Side-chain substitutions in a minibinder against an EspG family protein

The target was an ESAT-6 protein secretion system EspG family protein from Actinomadura.

Target sequence: MGELMGGFDELPRVRRGPLPSLYAALRRRAPQVATVRPDGGGGLLHVSYRGQEGRVVWDDDREQFAWHSGGSGQIGSDVEKAAELIAWALGARTGPATSG

Starting minibinder sequence: SDAALEAAIQEFRLRALSAETAVGQMVMAMGGRPLTRRLRRRIRRMRRRLLRELRRFVRRASRGLTRRERRQLQRFYRSSRRRINEFYDYALQH

In silico complex, binder last:
């Protein structure tokens, strides 16, 4: 029966944390960026592009994404903008202008 | 050692990522409007500072290296300079 399709077991999935949401956004917006969750624990997201690497965390105190280590690497709280900023910082151009 | 050089390279790379993220935030805050003259000057100053820091890093890191490590550092310098200039050129197109 379609109870699984009715969302009983899947409804809690809408509560996925910010790093899994960022992972999905990076896969959509910048697929050329290699994005890995190294431990499965979800504490950190490893991103890389053409030899540039970074580790992204969710800063619970400030409720935003940040570069791990280095102190002042705040990225922001909006998942879609953070994905674009991360890709930008790694030198990955996002796709062509959608208006064309 | 190779490991020590890689750690130092990674440290610089993280500092550059933070600077480039800040520039990206400035550009995106314009919401598609052209950058102001003041903001363009600030972005150009940030590029000059980051390139100066890269040269300083390479000078300091090159002491005591083997020939192999020196070649690795020179490849890093060339690619980083190119990436920084490409990033800032792209940002200044806005």
């Amino acid at each position: 029966m379609g109870e699984l399709m009715g969302g009983f077991d899947e409804l809690p999935r809408v509560r996925r944390g910010p790093l899994p949401s960022l992972y999905a956004a990076l896969r959509r917006r910048a697929p050329q960026v290699a994005t890995v969750r190294p431990d499965g624990g979800g504490g950190l997201l490893h991103v890389s592009y053409r030899g540039q690497e970074g580790r992204v965390v969710w800063d619970d105190d400030r409720e935003q994404f940040a570069w791990h280590s280095g102190g002042s690497g705040q990225i922001g709280s909006d998942v879609e903008k953070a994905a674009e900023l991360i890709a930008w910082a790694l030198g990955a151009r996002t796709g062509p202008a959608t208006s064309g | 050692s190779d490991a020590a050089l890689e750690a130092a390279i990674q440290e610089f790379r993280l500092r550059a990522l933070s600077a480039e993220t800040a520039v990206g935030q400035m550009v995106m805050a314009m919401g598609g409007r052209p950058l102001t003259r003041r903001l363009r000057r600030r972005i150009r100053r940030m590029r000059r500072r980051l390139l100066r820091e890269l040269r300083r890093f390479v000078r300091r890191a090159s002491r005591g290296l083997t020939r192999r490590e020196r070649r690795q550092l020179q490849r890093f310098y060339r690619s980083s300079r190119r990436r920084i200039n490409e990033f800032y050129d792209y940002a200044l197109q806005h």

All structures and binding outcomes described here were predicted by computer, and none was measured.

The first design carried Gly24→Gln in helix 1 of the binder and showed a large predicted loss against the starting sequence, which served as the baseline. The glycine had only grazed target Leu85 and Trp88, and with glutamine the binder could not be placed reliably. Helix 1 probably passed too close to the target helix here to admit a long side chain.

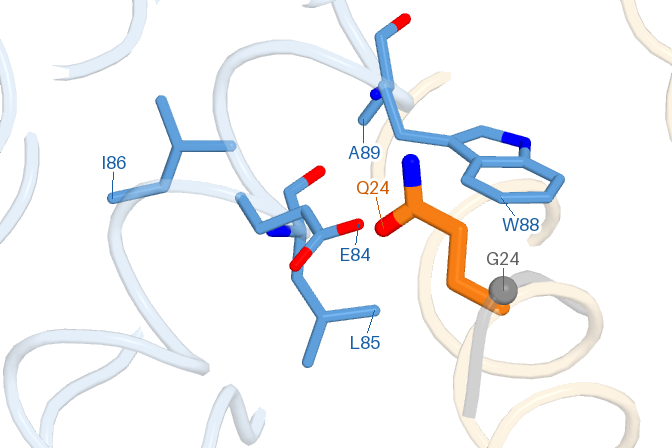
Gly24→Gln is laid onto the baseline pose near target Leu85, Trp88 and Ala89, with the old residue gray, the new side chain orange and target residues blue. Dashes in these pictures mark polar contacts in a single prediction; a bond that most other predictions lack is treated as absent in the text.

Gln25→Tyr, at the next position along helix 1, gave a predicted loss. The glutamine had hydrogen-bonded to the backbone of target loop residues Gln74 and Ile75 while resting against target Leu85. Tyrosine kept only the Leu85 contact, which suggested that the flexible amide was valuable for its reach to the loop backbone.

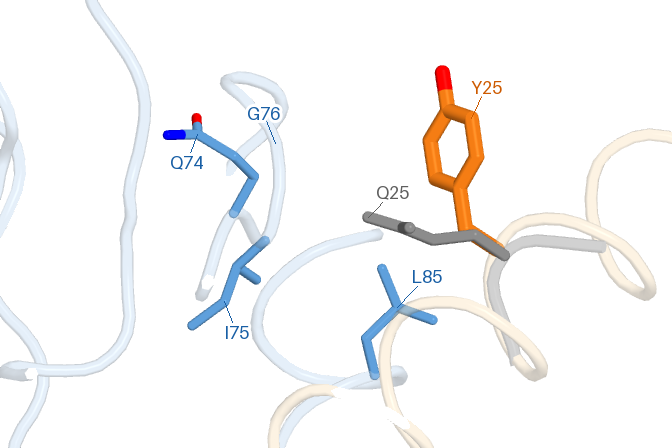
Gln25→Tyr is shown with target Gln74, Ile75, Gly76 and Leu85.

With Leu17→Phe, also in helix 1, the result was a predicted loss. Leucine had occupied a hydrophobic patch formed by target Trp67, Ala89 and Leu90. Phenylalanine retained these partners and extended to target Gln52 and Glu53, while binder Ala91 came against target Trp88. The added contacts did not explain the loss, although the rigid ring may have fitted the patch less comfortably.

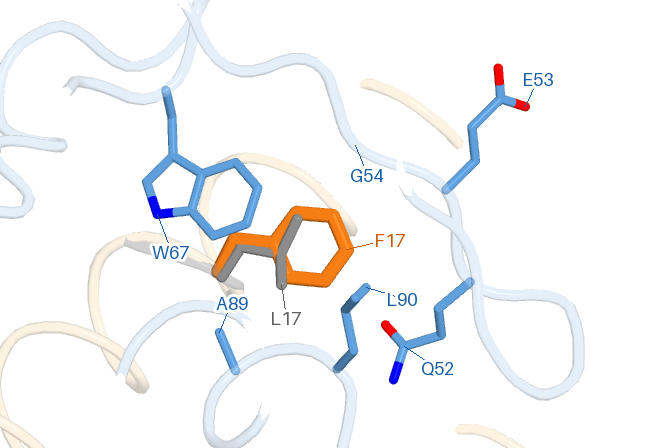
Leu17→Phe appears among target Gln52, Glu53, Trp67, Ala89 and Leu90.

Leu17→Gln produced a large predicted loss. Where leucine had lain against target Trp67, Ala89 and Leu90, no dependable binding arrangement remained. Because the two side chains are similar in size, the likely cause was the cost of burying a polar amide among nonpolar groups.

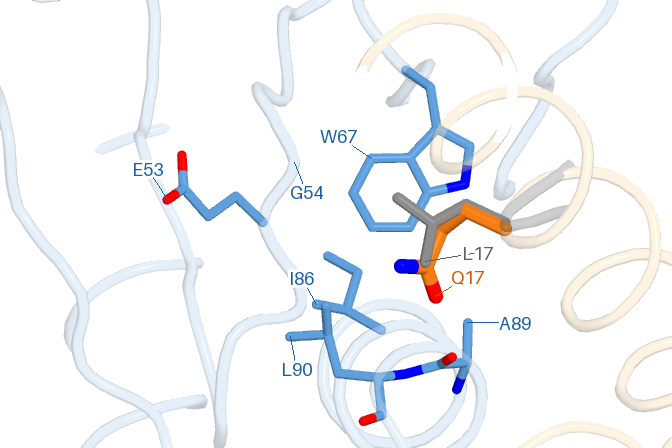
Leu17→Gln is superimposed on the baseline pose beside target Trp67, Ala89 and Leu90.

A design with Gly24→Asp incurred a large predicted loss. The close approach to target Leu85 and Trp88 gave way to an uncertain placement of the binder. Aspartate is shorter than glutamine, but it presumably still crowded the site, and it would also have brought a charge to a hydrophobic surface.

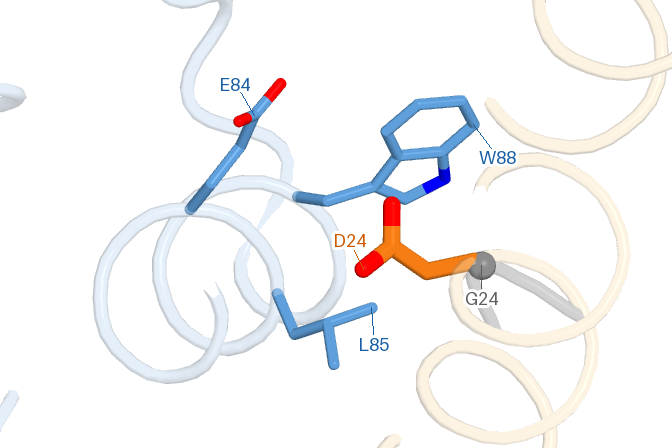
Gly24→Asp is overlaid on the baseline pose with target Glu84, Leu85 and Trp88.

Thr21→Phe, in helix 1, led to a large predicted loss. Threonine had formed a hydrogen bond with target Trp67 and touched target Ile75, whereas the variant yielded no trustworthy complex. Phenylalanine lacks the hydroxyl for that bond, and its ring was probably too big for the space.

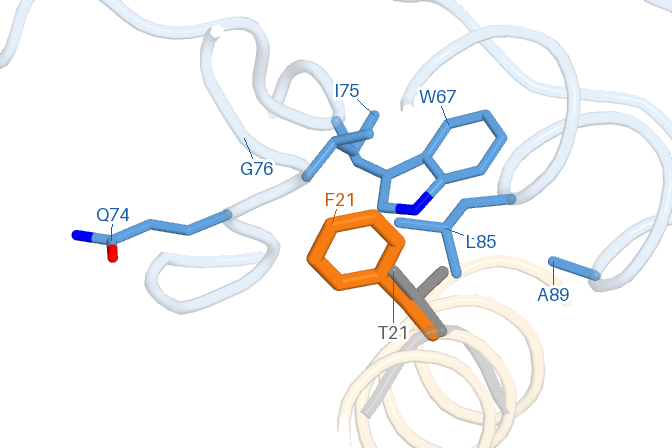
Thr21→Phe is placed on the baseline pose near target Trp67, Ile75 and Leu85.

The substitution Leu17→Val registered a predicted loss. Valine still met target Trp67 but no longer reached Ala89 or Leu90, and a new hydrogen bond from binder Gln10 to target Glu53 did not make up the difference. Taken with phenylalanine and glutamine, it implied that the patch selected for both the shape and the nonpolar character of leucine.

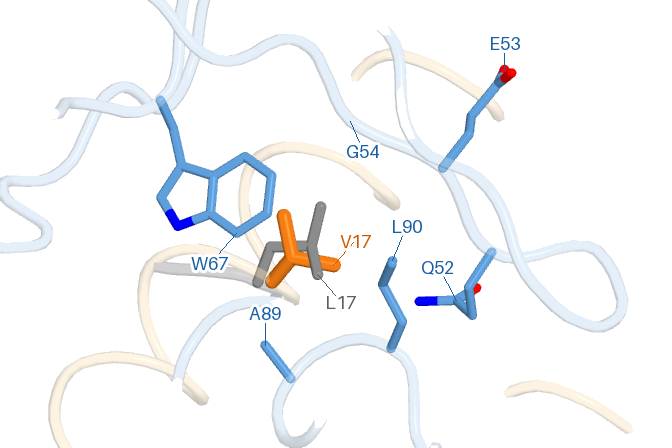
Leu17→Val is drawn with target Trp67, Ala89 and Leu90.

In helix 3 of the binder, Tyr90→Ala left predicted binding essentially unchanged. The tyrosine had leaned on target Trp88 and Arg93, and alanine made no persistent contact with the target. The ring therefore seemed to contribute little despite its place in the interface. The starting sequence remained the baseline.

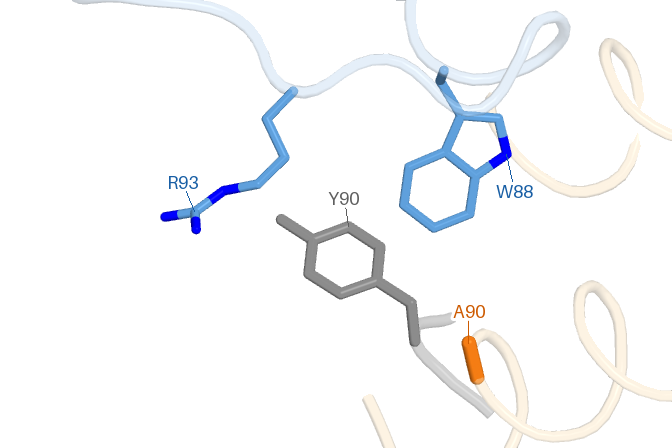
Tyr90→Ala is shown beside target Trp88 and Arg93.

Back in helix 1, Gly24→Leu caused a large predicted loss. Leucine was chemically a reasonable partner for target Leu85 and Trp88, which the glycine had skimmed, yet no credible bound arrangement emerged. Neutral polar, charged and hydrophobic replacements had now fared alike, pointing to lack of room as their shared problem.

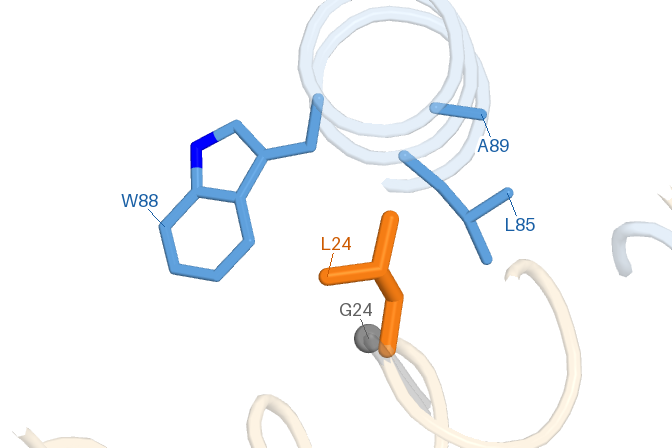
Gly24→Leu appears next to target Leu85, Trp88 and Ala89.

Arg83→Asn, in helix 3, brought a predicted gain and became the baseline. Arginine had hydrogen-bonded to the backbone of target Arg50 and lain along target Gln52, while asparagine only brushed target Gln52, Ala89, Leu90 and Gly91. Elsewhere, binder Thr21 gained contact with target Leu85, and binder Glu6 came near the similarly charged target Glu53. These contacts offered no clear explanation, but removing a long, positive side chain from the vicinity of target Arg50 may have eased crowding or repulsion.

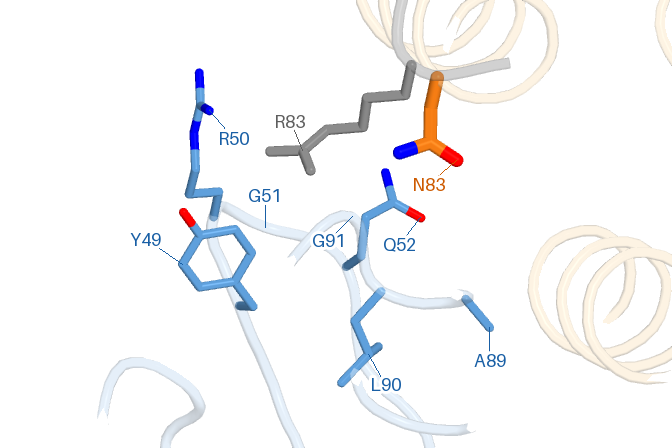
Arg83→Asn is shown with target Arg50, Gln52, Ala89, Leu90 and Gly91.

Added to that baseline, Glu20→Gln in helix 1 yielded a predicted gain. Both residues sat against target Ala89, but glutamine also hydrogen-bonded to its backbone. An amide can donate a hydrogen bond to a backbone carbonyl and a carboxylate cannot, which plausibly accounted for the improvement. Binder Arg13 also formed a hydrogen bond to the backbone of target Gly51, while binder Arg82 approached the like charge of target Arg50. The baseline now carried Glu20→Gln + Arg83→Asn.

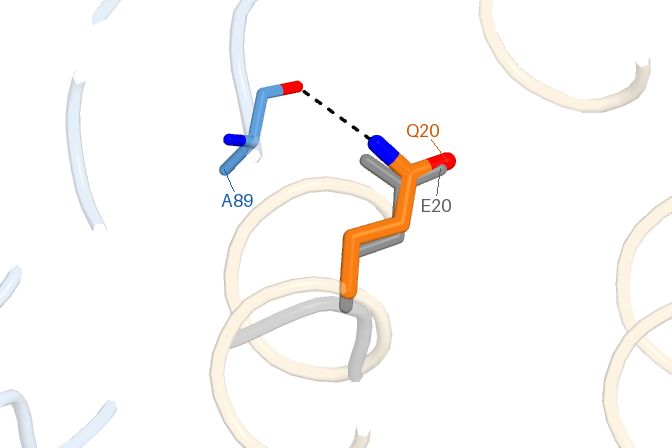
Glu20→Gln is drawn beside target Ala89.

Asn83→Phe made no appreciable difference to predicted binding, and asparagine was kept. In the current baseline it had hydrogen-bonded to target Gln52 and the backbone of target Leu90. Phenylalanine instead rested against target Gln52, Leu90 and Gly91. Binder Arg13 lost its packing with target Glu53, and binder Arg82 drew away from target Arg50. That such different neutral residues served equally suggested that the earlier gain came mainly from removing arginine.

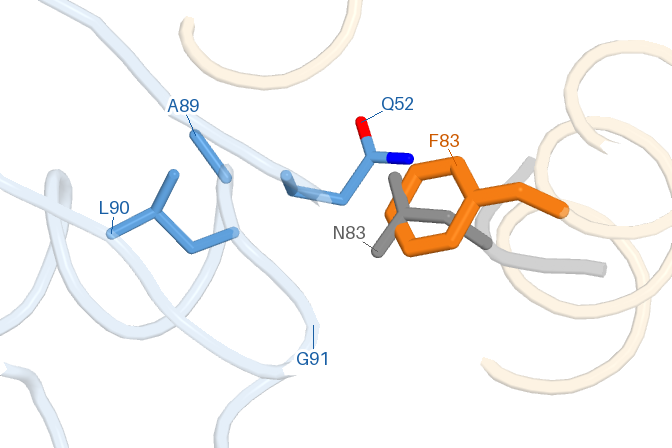
Asn83→Phe appears with target Gln52, Ala89, Leu90 and Gly91.

For Thr21→Gly, the predicted loss was large. Threonine's hydrogen bond to target Trp67 and its packing with target Ile75 and Leu85 were replaced by faint contact with target Leu85 and Ala89. Binder Met28 reached target Trp88, but binder Arg13 lost its bond to the target Gly51 backbone and its salt bridge with target Glu53, and binder Gln25 released the target Ile75 backbone. With phenylalanine also disfavored, the site appeared to need a small side chain that both filled it and bonded within it. Glycine may also have loosened the helix.

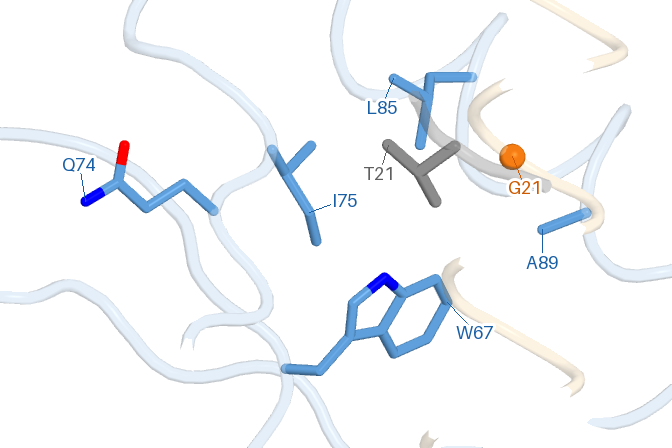
Thr21→Gly is shown among target Trp67, Ile75, Leu85 and Ala89.

Phe87→Trp, in helix 3, resulted in a large predicted loss. Tryptophan preserved the phenylalanine's contacts with target Trp88 and Ala89 and added a hydrogen bond to the Trp88 backbone. Binder Arg13 no longer lay against target Glu53, and binder Arg82 moved from target Arg50, but the same shifts had accompanied Asn83→Phe without harm. The contacts thus left the loss unexplained; strain from the larger ring was one possibility.

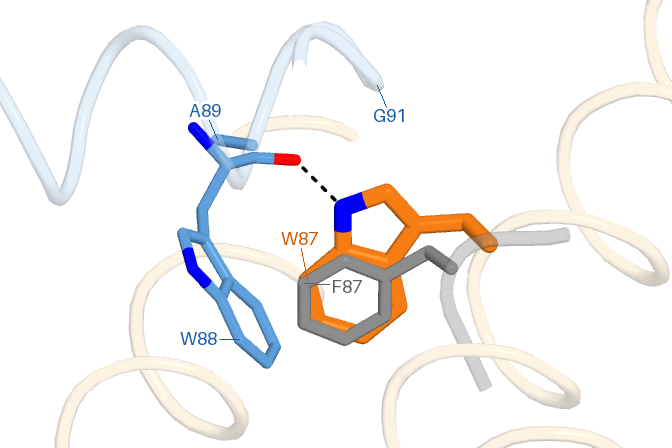
Phe87→Trp is drawn with target Trp88, Ala89 and Gly91.

The design bearing Ser79→Ala in helix 3 was predicted to bind about as well as the baseline and was not carried forward. Serine had made glancing contact with target Arg50, Gly51 and Gln52, and alanine did so only with Gln52. The hydroxyl apparently added little at this lightly engaged site.

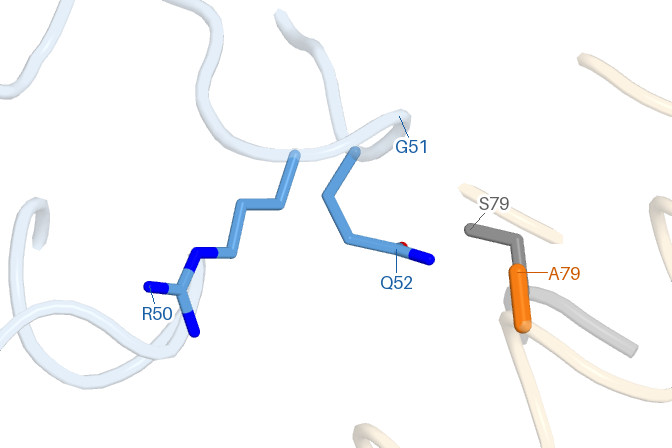
Ser79→Ala appears near target Arg50, Gly51 and Gln52.

Ala91→Ile, toward the end of helix 3, delivered a predicted gain and joined the baseline. Both residues contacted target Trp88, but the larger, branched side chain probably covered more of the indole ring. Binder Met28 also came against that tryptophan, and binder Asn83 formed hydrogen bonds to the backbone of target Ala89 and Gly91, so some of the benefit may have come from better seating of the surrounding interface.

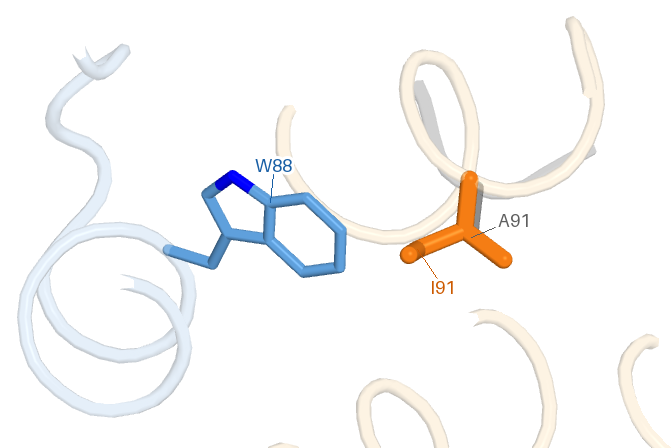
Ala91→Ile is shown beside target Trp88.

Leu14→Tyr, in helix 1, amounted to neither a predicted gain nor a loss, and leucine stayed. Leucine had lain against target Trp67, Ser69 and Gly70. Tyrosine spread across target Gly54, Trp67, His68 and Ser69 and hydrogen-bonded to both the backbone and the side chain of target Arg55. Those bonds may have done little more than replace bonds to water.

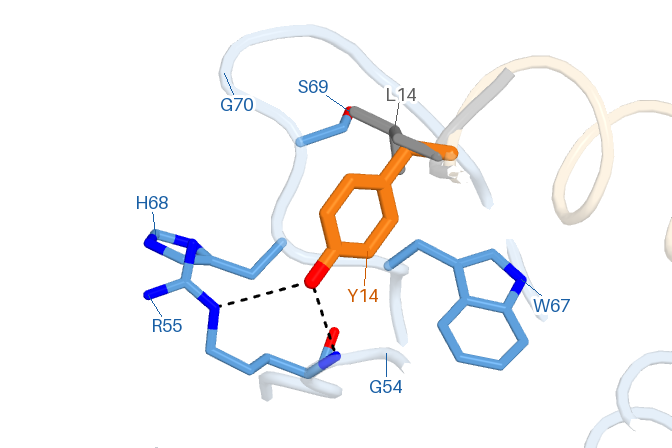
Leu14→Tyr is drawn with target Gly54, Arg55, Trp67, His68, Ser69 and Gly70.

The best design overall combined Glu20→Gln + Arg83→Asn + Ala91→Ile. It showed a large predicted gain over the starting sequence, and its interface was modelled with confidence.

Final minibinder sequence: SDAALEAAIQEFRLRALSAQTAVGQMVMAMGGRPLTRRLRRRIRRMRRRLLRELRRFVRRASRGLTRRERRQLQRFYRSSRRNINEFYDYILQH

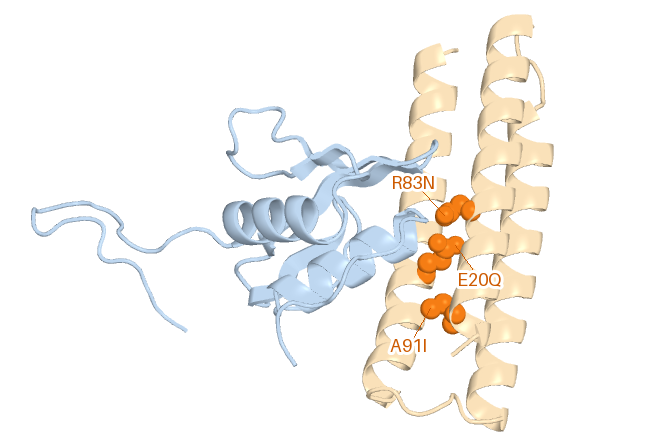
The whole final complex is shown with the target pale blue, the binder pale orange and the side chains from Glu20→Gln + Arg83→Asn + Ala91→Ile as orange spheres.

Against this target, the predictions favored a binder whose helix 1 fitted closely over target Trp67, Ile75 and the helical surface from Leu85 to Leu90. Among the residues compared, that meant leucine at binder position 17 for the hydrophobic patch, threonine at 21 for a compact hydrogen-bonding fit at target Trp67, and glycine at 24, where there appeared to be no room for a side chain. Glutamine was preferred at binder positions 20 and 25, where its amide could engage the target backbone.

On helix 3, the predictions favored nonpolar side chains around target Trp88, namely phenylalanine at binder position 87 and isoleucine at 91, together with an uncharged residue at 83. Binder positions 14, 79 and 90 each tolerated the one replacement tried. The changes most strongly disfavored in the binder were added bulk at 24, a polar residue at 17, a ring or a glycine at 21, and tryptophan at 87. Lesser predicted penalties attached to resizing Leu17, to tyrosine at 25, and to glutamate at 20 or arginine at 83. Throughout, the predictions appeared to reward a match of size and polarity to each site more consistently than the addition of contacts.